# Fitting a nanobody to a bacterial BON domain protein

How can one binder satisfy both charged and oily side chains, along with loop backbone that offers hydrogen bonds? That is the problem posed by this site on a bacterial BON domain-containing protein, where a helix rich in arginine and lysine runs into loops bearing tryptophan, leucine and isoleucine.

The target: MAGPIDLEVNRQVRKILIRHWIDLGRVLFRSVQGSVTVRGTLERIAGVSEPLTPTIVATIFFELKRAPDVRRLTVDLTNWKEEAGNWKRVEASDITPAAPPSTGVGGTYRIADSTP

The starting nanobody: QVQLQESGGGLVEAGGSLRLSCLGSGLISSFDLVGWFRQAPGKEREFVASIFWEDGDTNYADSVKGRFTISRDNAKNTVYLQMSSLKPEDTAVYYCAGNRAYSPAVWGQGTQVTVSS

Folding the sequences together gives this model.
């Protein structure tokens, strides 16, 4: 159940995102009892030349975590993920990995080279 | 839907001053952040200054800090950019932009500022 603090938490979240020129048409956020969720796509507005970097993204979410009355932050973005405290952009090629190593057919050809 | 209209551009000599205005077709206070960007021929659009509407908090690019002042006038539904100590490098089209939750950002059409030496 949303309470009175959630209005102020939502205001603080909005201010932090907007200060970084985030396109708020592509991201959704909501606080329920100080539990903040942020979903969607995190990008700057069109026309801003400087792209988001892992450092800027880390700064944004650090500010969100420390905002007054924020008790929990859950992030579910299409284009960023956090791994061990480090933010990484989700690459479109994640479903098409780099060319597989030339281990061949399970290395069968090289295994058949069975020299001592 | 609020539209933004810049005005006040023109030709000015180096060392001079100029004030740009950004007027909203509806309440400009519907934006949380209003700012100015500029684009010189052949260059990327770059940030100049911004003001957070609610508390008046401002931010400036290093290249204009100390020379430009962003301000707001709620009664006139307008954001201003006061430019002083102008240099030829300040020559650009200046754009007003607004950012807010749950709506796309809005850009004005721009106003030309030309600083002659």
């Amino acid at each position: 159940m949303a309470g009175p603090i959630d209005l102020e938490v939502n205001r603080q979240v909005r201010k932090i995102l907007i200060r970084h020129w985030i396109d708020l048409g592509r991201v959704l956020f909501r606080s329920v009892q100080g539990s903040v969720t942020v979903r969607g796509t995190l990008e700057r507005i069109a026309g801003v030349s400087e792209p988001l970097t892992p450092t800027i993204v880390a700064t944004i979410f650090f500010e969100l975590k420390r905002a007054p009355d924020v008790r929990r932050l859950t992030v579910d973005l299409t284009n960023w993920k956090e791994e061990a405290g480090n933010w990484k952009r989700v690459e479109a090629s994640d479903i098409t990995p780099a060319a597989p190593p030339s281990t061949g057919v399970g290395g069968t050809y090289r295994i058949a080279d069975s020299t001592p | 839907q609020v539209q933004l209209q810049e005005s006040g551009g023109g030709l000015v000599e180096a060392g001079g001053s100029l004030r740009l205005s950004c007027l909203g077709s509806g309440l400009i206070s519907s934006f949380d952040l209003v700012g100015w960007f500029r684009q010189a021929p052949g260059k990327e659009r770059e940030f100049v200054a911004s003001i957070f509407w609610e508390d008046g908090d401002t931010n400036y690019a290093d290249s204009v800090k100390g020379r430009f002042t962003i301000s707001r006038d709620n009664a006139k539904n307008t954001v201003y950019l006061q430019m002083s100590s102008l240099k030829p490098e300040d020559t650009a089209v200046y754009y007003c932009a607004g950012n807010r939750a749950y709506s796309p950002a809005v850009w004005g059409q721009g106003t030309q500022v030309t600083v002659s030496s």

Numbering is sequential along each chain, not by an antibody scheme. All structures and changes in binding described here are computed predictions, not measurements.

## 1. Y102->W

What happens if the binder's Y102, in CDR3, becomes the larger tryptophan? The modelled interaction stays about the same. Tyrosine lies against the target's L28 and hydrogen-bonds to the backbone of L24 and F29, whereas tryptophan only grazes L24. Those contacts appear dispensable. The starting sequence remains the working design.

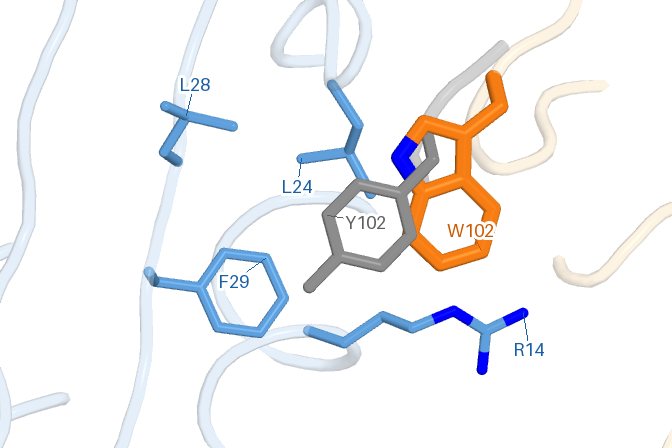
Y102->W near the target's R14, L24, L28 and F29, with the old side chain gray, the new one orange and target residues blue. Throughout, dashed lines are the polar contacts of just the one model drawn; the description keeps to bonds found in a majority of the models.

## 2. S50->R/A101->Q

Is there room for arginine at 50 in CDR2 and glutamine at 101 in CDR3? Computed binding drops steeply, and no reliable pose emerges. Originally, S50 skims the target's W21 and A101 rests on its L24. Longer, polar side chains may crowd these nonpolar neighbors, but neither mutation can be blamed alone.

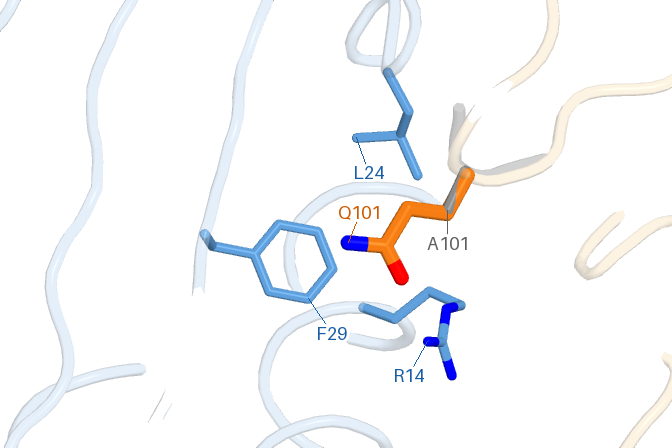
A101->Q laid onto the earlier design's pose, near the target's R14, L24 and F29.

## 3. L33->R

How does a charge fare at 33 in CDR1? It is predicted to be very harmful, leaving the binder's placement uncertain. Leucine sits against the target's I18 and W21, so arginine probably brings a charge to an oily patch beside an already positive helix.

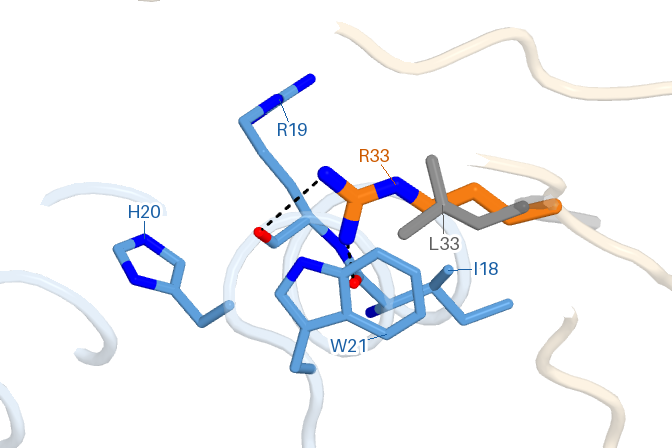
L33->R beside the target's I18, R19, H20 and W21.

## 4. Y102->F

Does the hydroxyl of the binder's Y102 matter? Removing it is predicted to be harmless, though no help. Phenylalanine loses the contacts with the target's L24, L28 and F29 and just brushes A112, again suggesting that little depends on them. Tyrosine stays.

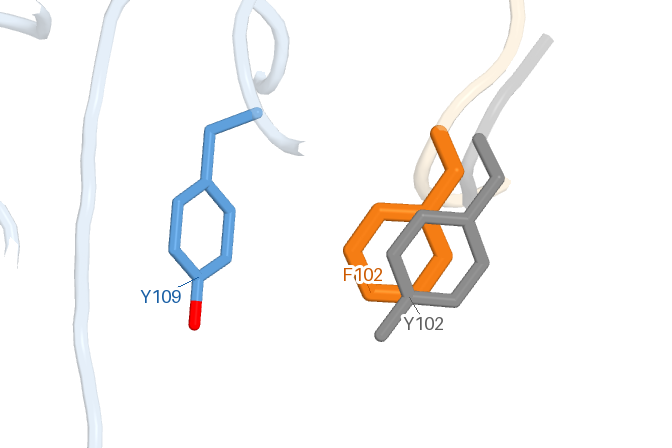
Y102->F near the target's Y109, with the old binder laid onto the new pose.

## 5. L33->I

What if the leucine at 33 becomes its isomer, isoleucine? The modelled interaction gets stronger, and this becomes the working design. Both side chains meet the target's I18 and W21, while other contacts are both gained and lost. Branching nearer the backbone may fit this patch better, though the contacts do not settle it.

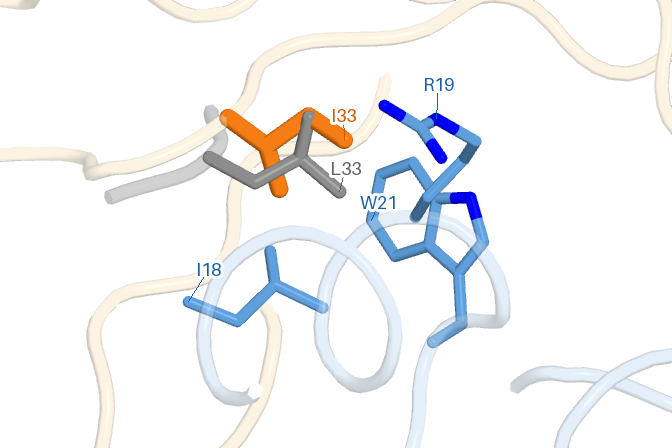
L33->I beside the target's I18, R19 and W21.

## 6. W53->L

What comes of trading tryptophan for leucine at 53 in CDR2? Computed binding goes up, and the mutation is carried forward. Neither residue touches the target consistently, so the contacts leave this gain unexplained.

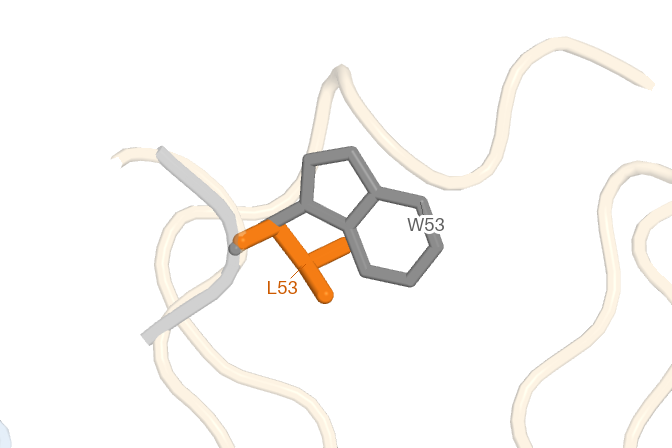
W53->L, with no target residue close enough to be drawn.

## 7. N99->G/S103->R

How does CDR3 respond to glycine at 99 and arginine at 103? The pair is predicted to be helpful, and both join the working design. Glycine keeps only a trace of asparagine's contact with the target's W21 and I45, while arginine just reaches I45, unlike serine.

In the binder's framework, R45 gains a hydrogen bond to the target's G47 backbone and changes how it bonds to S49, and F37 shifts from V48 to E50. The benefit may be indirect and cannot be assigned to either mutation.

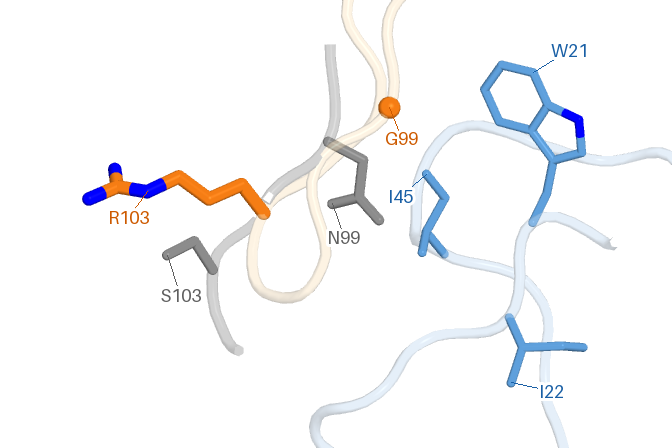
N99->G/S103->R near the target's W21, I22 and I45.

## 8. N59->K

What does lysine do at 59 in CDR2? Computed binding hardly moves, so asparagine stays. Both residues lie against the target's R19. Like charges might be expected to repel, but the flexible lysine may keep its tip clear.

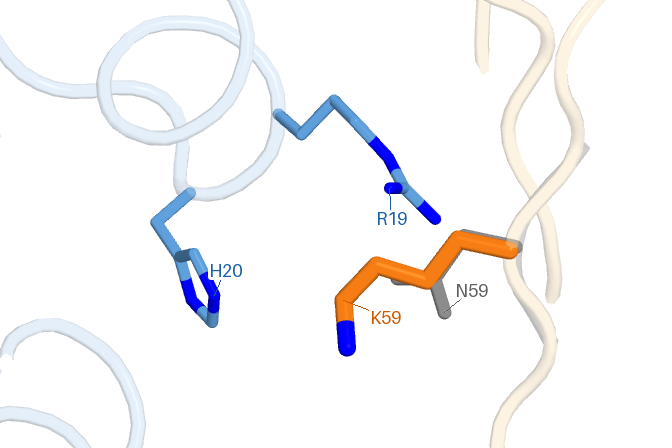
N59->K beside the target's R19 and H20.

## 9. S50->N/F52->L

Where do asparagine at 50 and leucine at 52 take CDR2? The modelled interaction gets weaker. Asparagine adds a faint touch on the target's R19, and leucine meets K15, I18 and R19 as phenylalanine does, but the binder's R45 loses hydrogen bonds to G47 and S49. A flat ring may cover the helix better, although either mutation could be responsible.

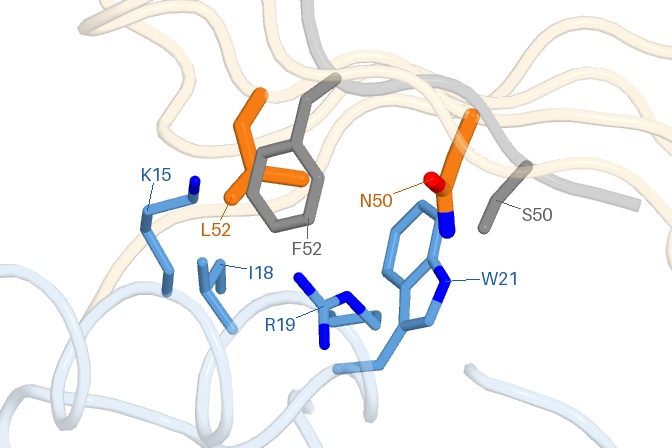
S50->N/F52->L against the target's K15, I18, R19 and W21.

## 10. G99->Y/Y102->K

What follows when CDR3 takes tyrosine at 99 and lysine at 102? Computed binding rises, and both mutations are kept. Where glycine offers almost nothing, tyrosine nestles among the target's I18, W21, I22 and I45 and hydrogen-bonds to the backbone of I22 and L24. Lysine keeps the contact with L24 but gives up G25.

A ring with a polar tip plausibly suits this oily pocket edged with backbone, though lysine may also contribute. The gain comes even with the binder's R100 now near the target's like-charged R14.

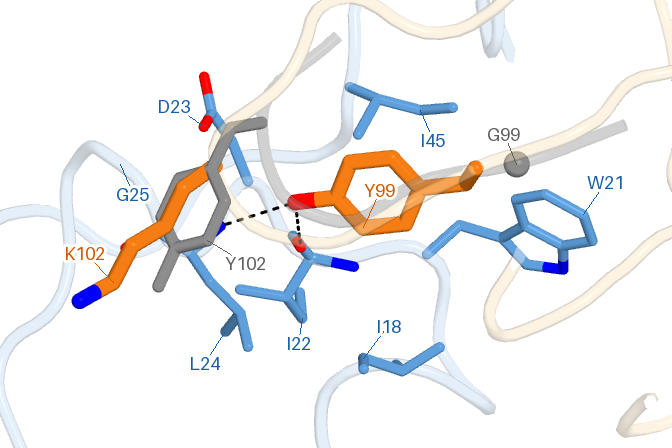
G99->Y/Y102->K among the target's I18, W21, I22, D23, L24, G25 and I45.

## 11. N59->Q

Does lengthening the amide at the binder's position 59 change anything? The modelled interaction is essentially unchanged, and the working design keeps asparagine. Glutamine touches the target's R19 just as asparagine and lysine do, which suggests a tolerant position.

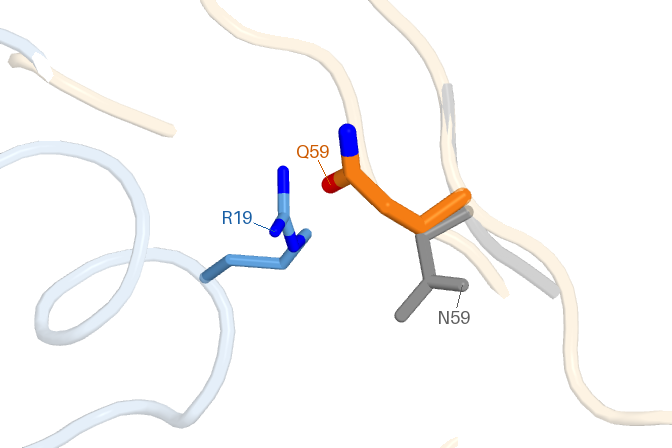
N59->Q beside the target's R19.

## 12. D57->H

Can histidine stand in for aspartate at 57 in CDR2? The swap is predicted to be harmful. Aspartate forms a salt bridge with the target's K15, whereas histidine, largely uncharged, leans on R19 instead. Losing the charge pair is the likely cost.

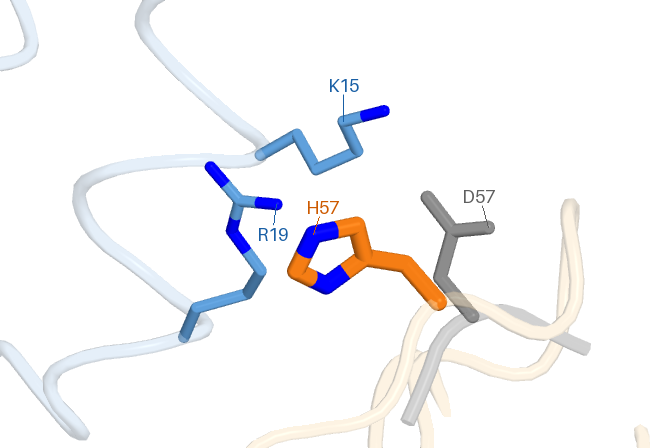
D57->H near the target's K15 and R19.

## 13. I33->Y/A101->S

What is the effect of hydroxyl-bearing residues at the binder's positions 33 and 101? Computed binding goes down. Tyrosine keeps the target's I18 and W21 and adds R19, including a hydrogen bond to its backbone, while serine still touches L24. However, the binder's D32 loses I18. The ring may displace its neighbor, or serine may suit L24 poorly; extra contacts do not guarantee a gain.

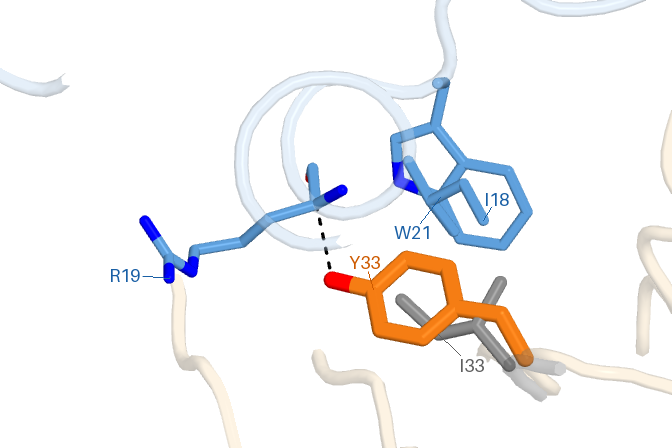
I33->Y against the target's I18, R19 and W21.

## 14. D57->F

And how does a nonpolar ring do at the binder's position 57? The modelled interaction weakens. Like histidine, phenylalanine leaves the target's K15 for R19, and here the binder's F52 also loses R19. Different rings giving the same result support the inference that the salt bridge matters.

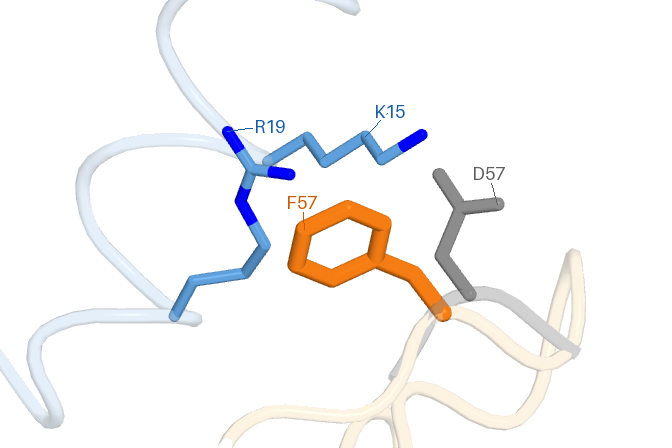
D57->F near the target's K15 and R19.

## 15. I33->F/F52->D

What if the binder gains a ring at 33 and an acid at 52? Computed binding falls sharply. F33 still meets the target's I18 and W21, but D52 scarcely reaches K15 and abandons I18 and R19. The binder's D32 again loses I18, and its Y99 loses the hydrogen bond to I22. Covering the helix may matter more at 52 than matching its charge, though bulk at 33 could share the blame.

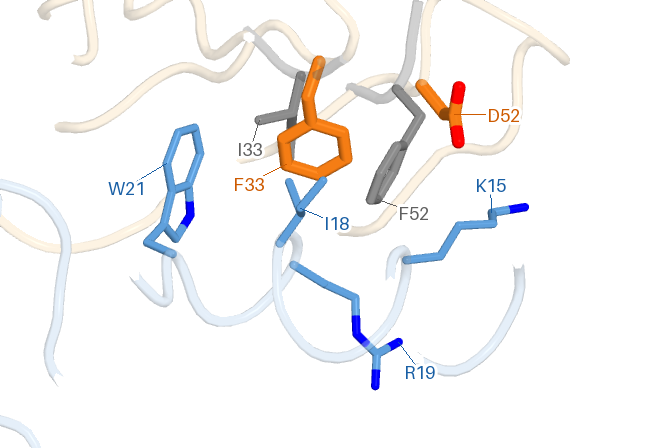
I33->F/F52->D beside the target's K15, I18, R19 and W21.

## 16. Y99->L

Can leucine do tyrosine's job at 99 in CDR3? This mutation is predicted to be very harmful. Leucine retains the target's W21 and I45 but loses I18, I22 and the backbone hydrogen bonds, and the binder's A101 comes away from L24. Hydrophobicity alone seems insufficient: tyrosine's reach, its hydroxyl or both appear to count.

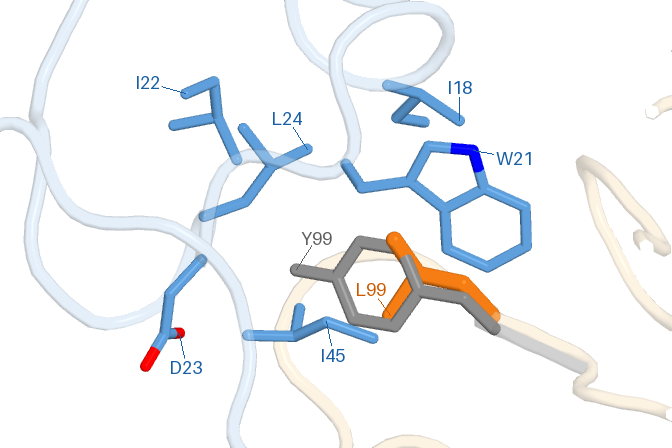
Y99->L among the target's I18, W21, I22, D23, L24 and I45.

## What this target wants

The best overall is design 10, which carries L33->I/W53->L/N99->Y/Y102->K/S103->R relative to the start. Its predicted binding is far stronger, and its interface is modelled with confidence.

Its sequence: QVQLQESGGGLVEAGGSLRLSCLGSGLISSFDIVGWFRQAPGKEREFVASIFLEDGDTNYADSVKGRFTISRDNAKNTVYLQMSSLKPEDTAVYYCAGYRAKRPAVWGQGTQVTVSS

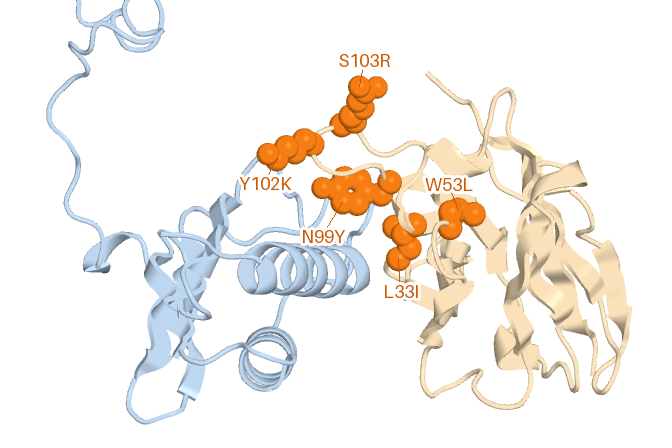
The final complex, with the target pale blue, the binder pale orange and side chains that differ from the start as orange spheres.

The predictions favor a nonpolar center around the target's I18 and W21, with tyrosine at the binder's position 99 reaching the loop backbone and a compact isoleucine at 33. The binder's framework completes the surface: F37 and F47 lie against the target's W21, while R45 and W107 hydrogen-bond to the loop from A46 to S49, though none of these is varied here.

Along the helix, the predictions favor aspartate at the binder's position 57, paired with the target's K15, and probably phenylalanine at 52. The binder's D32 and D55 add salt bridges to R14 and K15. Positions 59 and 102 accept several side chains, and leucine is preferred to tryptophan at 53 for no evident reason.

The computed results argue against arginine at 33, leucine at 99 and rings in place of the acid at 57. Less firmly, since they appear only in paired mutations, they also disfavor rings at 33, replacing F52, and larger or more polar residues at 50 and 101.